The target is ribosomal protein L14 from Acytosteliales.

Target sequence: MIIKGSYMNVVDNTGAGMVQCIQLLKKKQTSRLIIGDLGVVVVKGMDVDMEKLKVKKHDVVYGIIIRTKQPVVRNSGIVIKNNLNGLILLNKKCEPLGSRIVGIIFEDVAKSRYLKTLVLSKHLI

Starting binder: GLSLAEFVEEELREEFPEVKVARRPDGTRVIVVKKNDRYYVFYVKGNLLEINILKKEEALRALQ

Computed backbone of the complex, before any changes:
Amino acid sequence: MIIKGSYMNVVDNTGAGMVQCIQLLKKKQTSRLIIGDLGVVVVKGMDVDMEKLKVKKHDVVYGIIIRTKQPVVRNSGIVIKNNLNGLILLNKKCEPLGSRIVGIIFEDVAKSRYLKTLVLSKHLI
Amino acid sequence: GLSLAEFVEEELREEFPEVKVARRPDGTRVIVVKKNDRYYVFYVKGNLLEINILKKEEALRALQ
């Protein structure tokens, strides 16, 4: 369950490791964020400390949810469960800050208009 | 076709140069990859896929 104030893992190649949601976009602030939803996040932790980073600790950026702890049942009958909530970072124009998403990408996430450039080269579930 | 476990393992082998796999007695395939200092651990049993981000020691324990 992802709400305002939740911590989430960054699963792109921006260099950020952990963010905190400080505001929900296009939803009531008491609402729950699900896969495909947007939030305003603040970078709280870094994955690496190298100068090739696309963001810095304390940056405020947008993010789109692509993994949740809530189990998801796909039309194929596949059940997907994440033990950590995951997102990728976007700029204020809702364009990906990174160039890659780590790991498996699911088909319903790949249909997001915000992720098309990242997912074209990957096999989808 | 491919099982879910086979699909996940193949997809990860395309992305990562090293993929570690263990099979648990209950039929779960545990697949571990590393990116920087983070370990991604995939547990696949039948049609269930569970994805964790773990520290090194926890990821190694998952392979045992």
């Amino acid at each position: 369950m992802i709400i305002k104030g939740s911590y989430m893992n960054v699963v792109d190649n921006t260099g950020a490791g952990m963010v905190q949601c400080i505001q929900l976009l296009k939803k009531k602030q008491t609402s729950r964020l699900i896969i495909g939803d947007l939030g305003v996040v603040v970078v709280k932790g870094m994955d690496v400390d190298m100068e090739k980073l696309k963001v810095k600790k304390h940056d405020v950026v947008y993010g789109i949810i692509i993994r949740t702890k809530q189990p998801v049942v796909r039309n194929s009958g596949i059940v997907i469960k994440n033990n950590l909530n995951g997102l990728i970072l976007l700029n204020k124009k809702c364009e990906p800050l990174g160039s890659r998403i780590v790991g498996i990408i699911f088909e319903d996430v790949a249909k997001s208009r915000y992720l098309k450039t990242l997912v074209l080269s990957k096999h989808l579930i | 076709g491919l099982s879910l476990a086979e699909f996940v393992e193949e997809e990860l082998r395309e992305e990562f140069p090293e993929v570690k796999v263990a099979r648990r007695p209950d039929g779960t395939r545990v697949i571990v990859v590393k990116k920087n200092d983070r370990y991604y651990v995939f547990y696949v049993k039948g049609n269930l896929l569970e994805i964790n981000i773990l520290k090194k020691e926890e990821a190694l324990r998952a392979l045992q």

All structures and changes in binding described here are computed predictions, not measurements.

Step 1. What does F42Y/N47Y do to the starting binder, our first reference? Binder F42, on a strand, grazes target G103 and I104, while loop residue N47 lies against target I78 and pairs backbones with target V79.

Result: The variant ranks higher and becomes the reference. Y42 settles against target I104, Y47 keeps the old contacts, and binder K35 gains a salt bridge to target D47. Better coverage of the isoleucines may help, though neither mutation is tested alone.

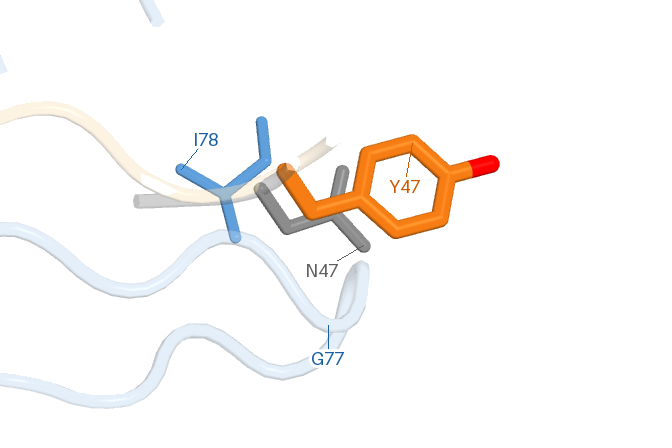
N47Y beside target G77 and I78, with the old side chain gray, the new one orange and target residues blue. Each close-up shows one of several predicted models, with close polar atoms joined by dashes; the description keeps to bonds found in a majority of the models.

Step 2. How does E14R/N52D fare? E14, on the binder's first helix, only brushes target H123, and N52, on its fourth strand, rests on target N83.

Result: Computed binding goes up, and both mutations are kept. R14 hydrogen-bonds to target H123, while D52 still meets target N83. Arginine's reach is a plausible explanation.

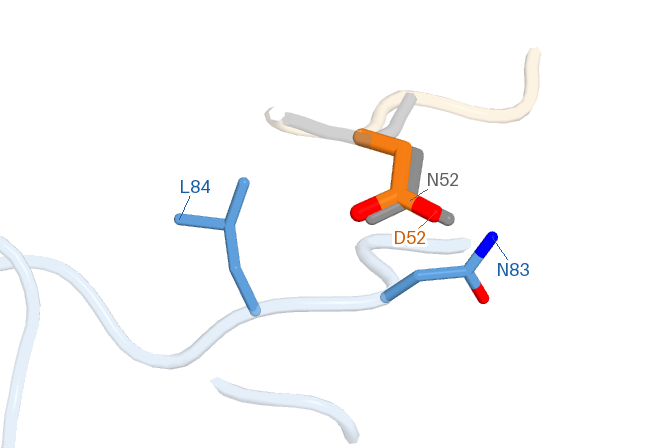
N52D with target N83 and L84.

Step 3. What about G1S/V32A/L48Y? Binder G1 and V32 have no lasting contact with the target, and L48, on the fourth strand, touches target V79.

Result: This design ranks higher and takes over as the reference. S1 and A32 remain out of contact, but Y48 spans target V79 and K81. The broader ring may help, although the other mutations could act through the fold.

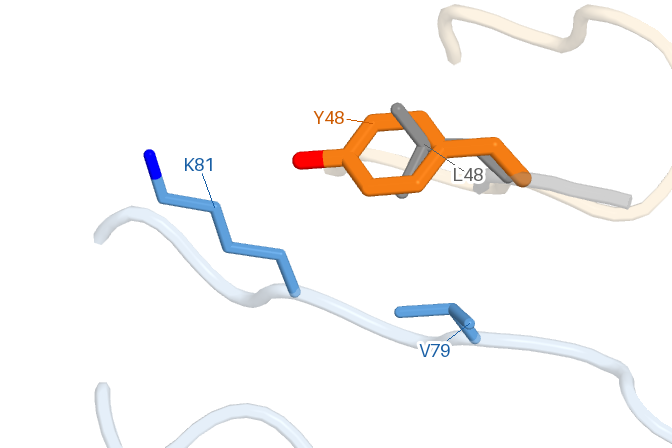
L48Y with target V79 and K81.

Step 4. Does adding a hydroxyl with F7Y matter? Binder F7, on the first helix, lies against target H123 and I125.

Result: The ranking is about level, so the reference stays. Y7 hydrogen-bonds to the backbone of target L124, but binder E11 loses its bond to the backbone of target H123. The changes may cancel.

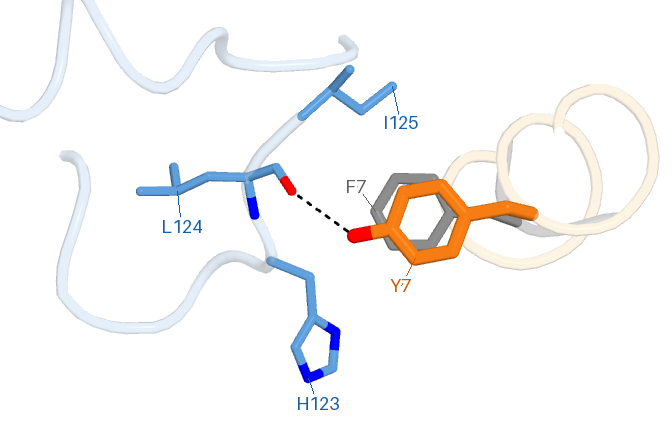
F7Y with target H123, L124 and I125.

Step 5. What happens with L49F/I53V on the fourth strand? Binder L49 pairs backbones with target V79 and K81, and I53 sits against target N9 and L84.

Result: The variant ranks far lower and is dropped. No reliable bound arrangement emerges. Phenylalanine may crowd the paired strands, or the shorter valine may give up useful packing.

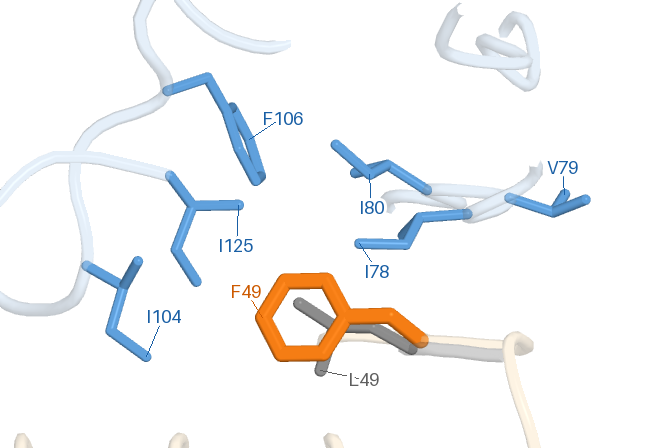
L49F with target I78, V79, I80, I104, F106 and I125.

Step 6. Does F7Y/K45R change anything? Binder F7 touches target H123 and I125, while K45, on the third strand, makes no persistent contact.

Result: Computed binding is essentially unchanged, and neither mutation is kept. Y7 again bonds to the backbone of target L124. R45 preserves the charge and stays off the interface, which probably explains why it adds little.

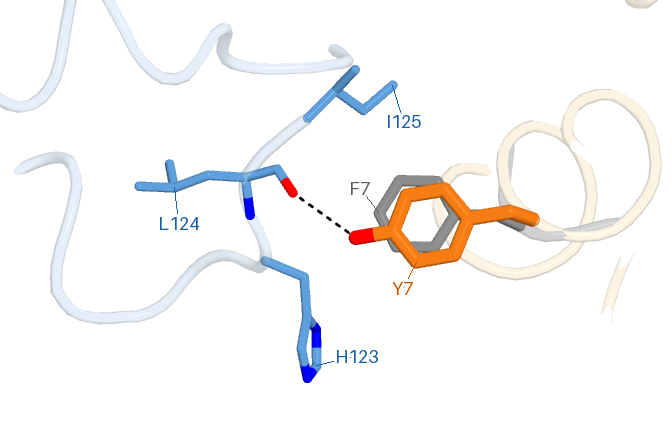
F7Y beside target H123, L124 and I125.

Step 7. And F7Y/E15S/L49E? Binder F7 meets target H123 and I125, and L49 pairs with the target strand. E15, on the first helix, forms a salt bridge with target K122 and bonds to the backbone of target G103.

Result: The design falls far below the reference, with no dependable placement on the target. F7Y alone is tolerated, so suspicion falls on the removed salt bridge or the new charge at position 49.

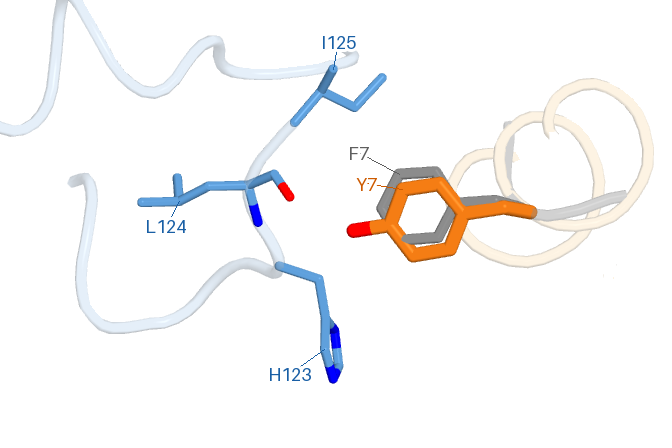
F7Y overlaid on the reference pose, with target H123, L124 and I125.

Step 8. What does R14V/L49E do? Binder R14 only skims target H123 in this reference, and L49 pairs with target V79 and K81.

Result: Computed binding drops sharply, leaving the pose uncertain and the reference in place. Glutamate would sit near hydrophobic target residues, where burying a charge is costly. Valine, a poor helix former, may also contribute.

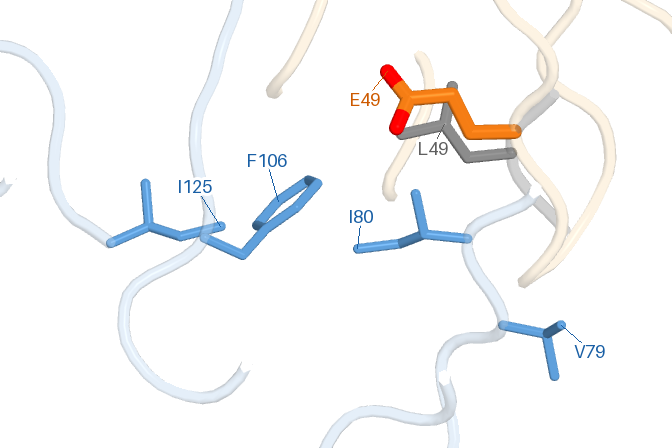
L49E with target V79, I80, F106 and I125.

Step 9. How does the binder take E15A/F16Y/Y47P? Its E15 bonds to target G103 and K122, and loop residue F16 grazes target V102. Its Y47 covers target G77 and I78 and pairs with target V79.

Result: It ranks much lower, without a trustworthy complex, and is set aside. Alanine cannot form the salt bridge, and proline, rigid and lacking an amide hydrogen, may disturb strand pairing. The mutations' separate effects are unknown.

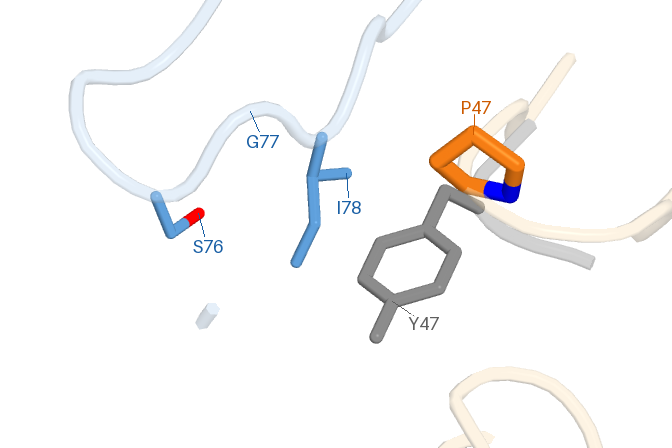
Y47P with target S76, G77 and I78.

Step 10. What comes of F7Y/Y43I? Binder F7 rests on target H123 and I125, while Y43, on the third strand, has no stable target contact.

Result: The pair is predicted to bind more tightly and becomes the reference. Y7 bonds to the backbone of target L124, and I43 stays off the interface. Binder R38, L49 and I53 gain contacts with target N9, F106 and N83 respectively, while some others disappear. Since F7Y alone is neutral, strand-favoring isoleucine may be adjusting the binder's sheet, by itself or together with Y7.

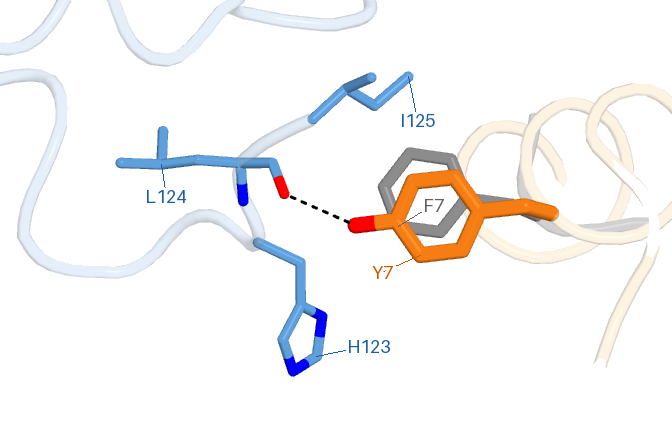
F7Y next to target H123, L124 and I125.

Step 11. What about L49F/E50R? Besides pairing with the target strand, binder L49 now touches target F106. Its neighbor E50 has only slight contact with target K81.

Result: The variant ranks far lower, has no credible pose and is discarded. Crowding by phenylalanine is again possible, as is repulsion between binder R50 and target K81.

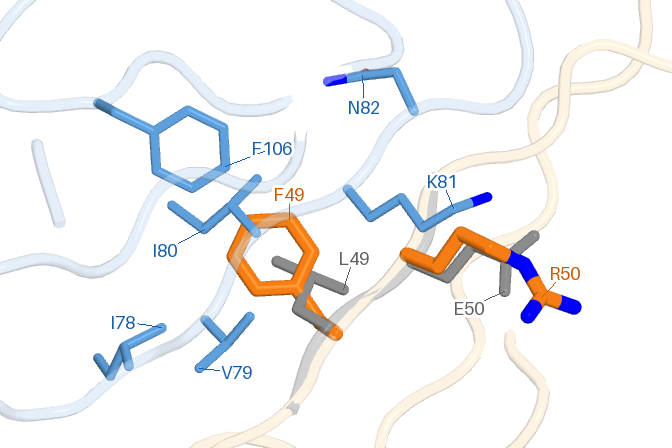
L49F/E50R overlaid on the reference pose, with target I78, V79, I80, K81, N82 and F106.

Step 12. What if D52N restores the original asparagine? Binder D52 lies against target N83.

Result: Computed binding goes up, giving a new reference. N52 keeps the same partner, so local contacts do not explain the gain. Farther away, binder L4 reaches target F106, and Y7 meets target I104 and bonds to the backbone of target H123. In hindsight, E14R probably drove step 2, though the background differs.

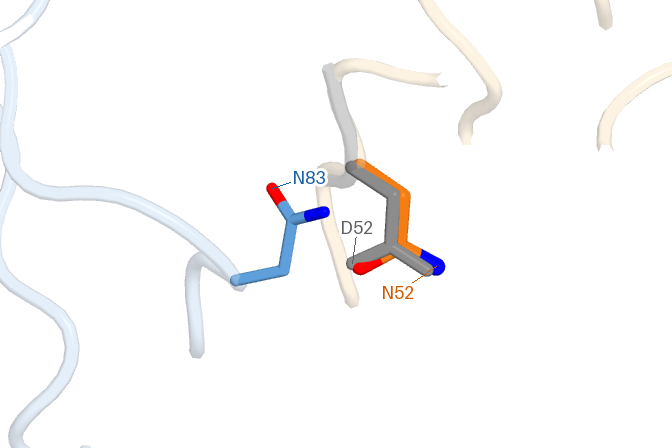
D52N with target N83.

Step 13. How does R38Y fare? Binder R38, on the third strand, hydrogen-bonds to target N9 and the backbone of target V10, and forms a salt bridge with target D47.

Result: Predicted binding is much weaker, so arginine stays. Y38 holds no lasting contact, and some packing elsewhere is lost. This polar site seems to need a flexible, positively charged donor, which a neutral ring cannot replace.

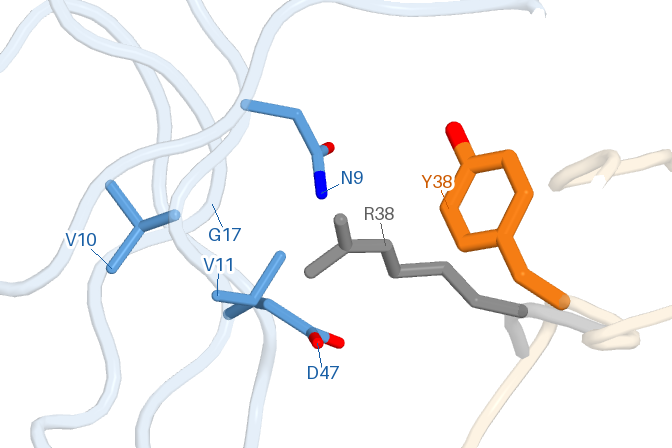
R38Y with target N9, V10, V11, G17 and D47.

Step 14. What does E11R/L12H/N36M do? On the first helix, binder E11 and L12 touch target I104, and E11 also bonds to the backbone of target H123. Loop residue N36 hydrogen-bonds to target D47 and the backbone of target V48.

Result: The ranking drops steeply, and the reference holds. R11 merely brushes target K122 and H123, H12 touches target I104 and H123, and M36 lies on target M50. The new contacts apparently cannot repay the lost hydrogen bonds, though no single mutation can be blamed.

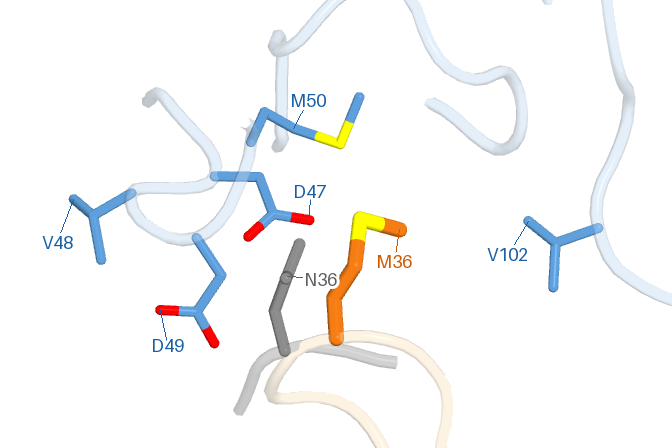
N36M with target D47, V48, D49, M50 and V102.

Step 15. And R38K? Binder R38 links target N9, V10 and D47.

Result: The two designs rank about equally, and R38 is retained. K38 preserves the bond to target N9 and the salt bridge, and reaches the backbone of target G17 instead of V10. Binder K35 and N36 lose their bonds to target D47. Alongside R38Y, this suggests that a long, positive side chain is what matters.

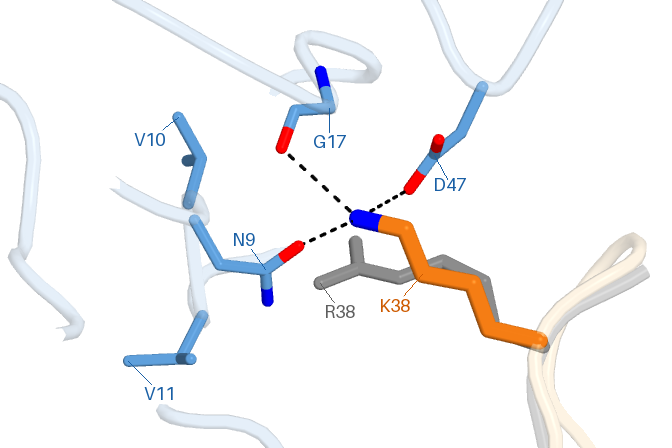
R38K with target N9, V10, V11, G17 and D47.

Step 16. What happens with R14E/N36E? Binder R14 now bonds to target H123 and the backbone of target S121, while N36 bonds to target D47 and V48.

Result: The variant is predicted to bind more weakly and is not kept. E14 loses steady contact, and E36 only grazes target D49. Lost hydrogen bonds at both sites, and a negative charge near the target's aspartates, are likely reasons.

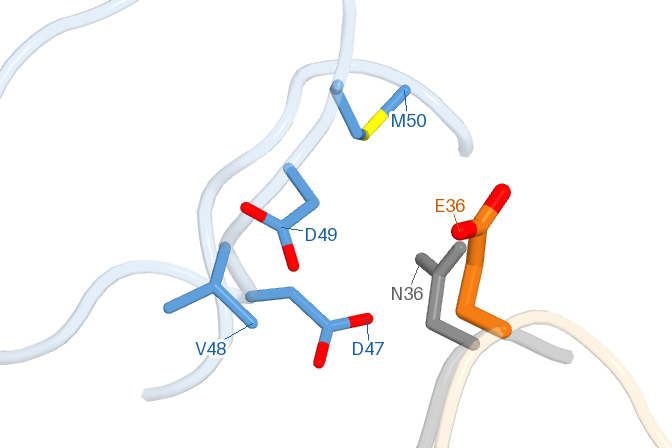
N36E with target D47, V48, D49 and M50.

Step 17. What about L4A/L12F/L54Y? On the first helix, binder L4 contacts target I78 and F106, and L12 contacts target I104. L54, on the fourth strand, skims target N83.

Result: Computed binding goes far down, and the reference stands. A4, F12 and Y54 make only glancing contact with target I78, G103 and N83 respectively. Binder E11 gains a salt bridge to target K122, but Y7 leaves target I104. The helix probably fits less well with one leucine shortened and another enlarged.

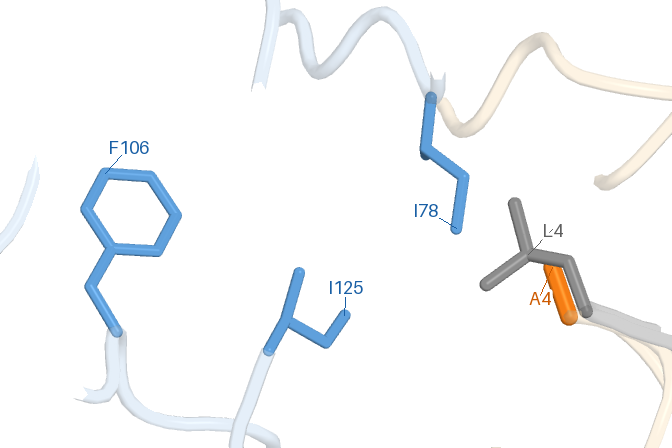
L4A with target I78, F106 and I125.

The best design comes from step 12 and carries G1S/F7Y/E14R/V32A/F42Y/Y43I/N47Y/L48Y. It ranks far above the start, with a confidently predicted interface.

Final binder: SLSLAEYVEEELRREFPEVKVARRPDGTRVIAVKKNDRYYVYIVKGYYLEINILKKEEALRALQ

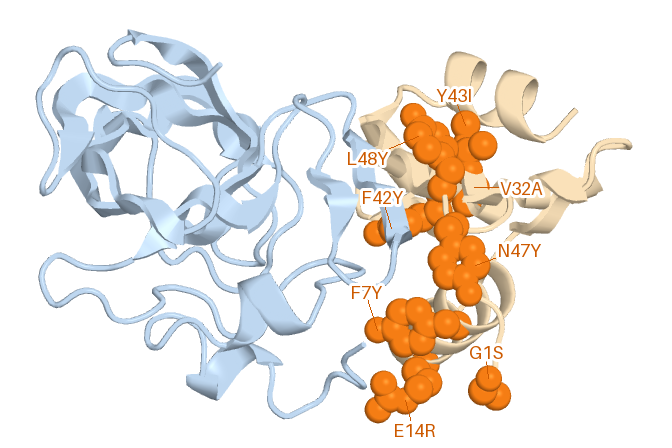
The final complex, with the target pale blue, the binder pale orange and side chains that differ from the start as orange spheres.

The predictions favor a binder that pairs its backbone with target V79, K81 and N83 through positions 47, 49 and 51. Along this stretch they favor tyrosines at binder 47 and 48, leucine at 49 and neutral asparagine at 52. They also favor covering target I78, I104, F106 and I125 with leucines at binder 4 and 12 and aromatic rings at 7 and 42.

Around that hydrophobic patch, the preferred contacts are polar. Binder E11, R14 and E15 serve target S121 to H123, while K35, N36 and an arginine or lysine at 38 serve target D47.

The clearest thing to avoid is tyrosine at binder 38. Other warnings come only from combined mutations: phenylalanine or glutamate at 49, proline at 47, methionine or glutamate at 36, and removing E15 or the helix leucines.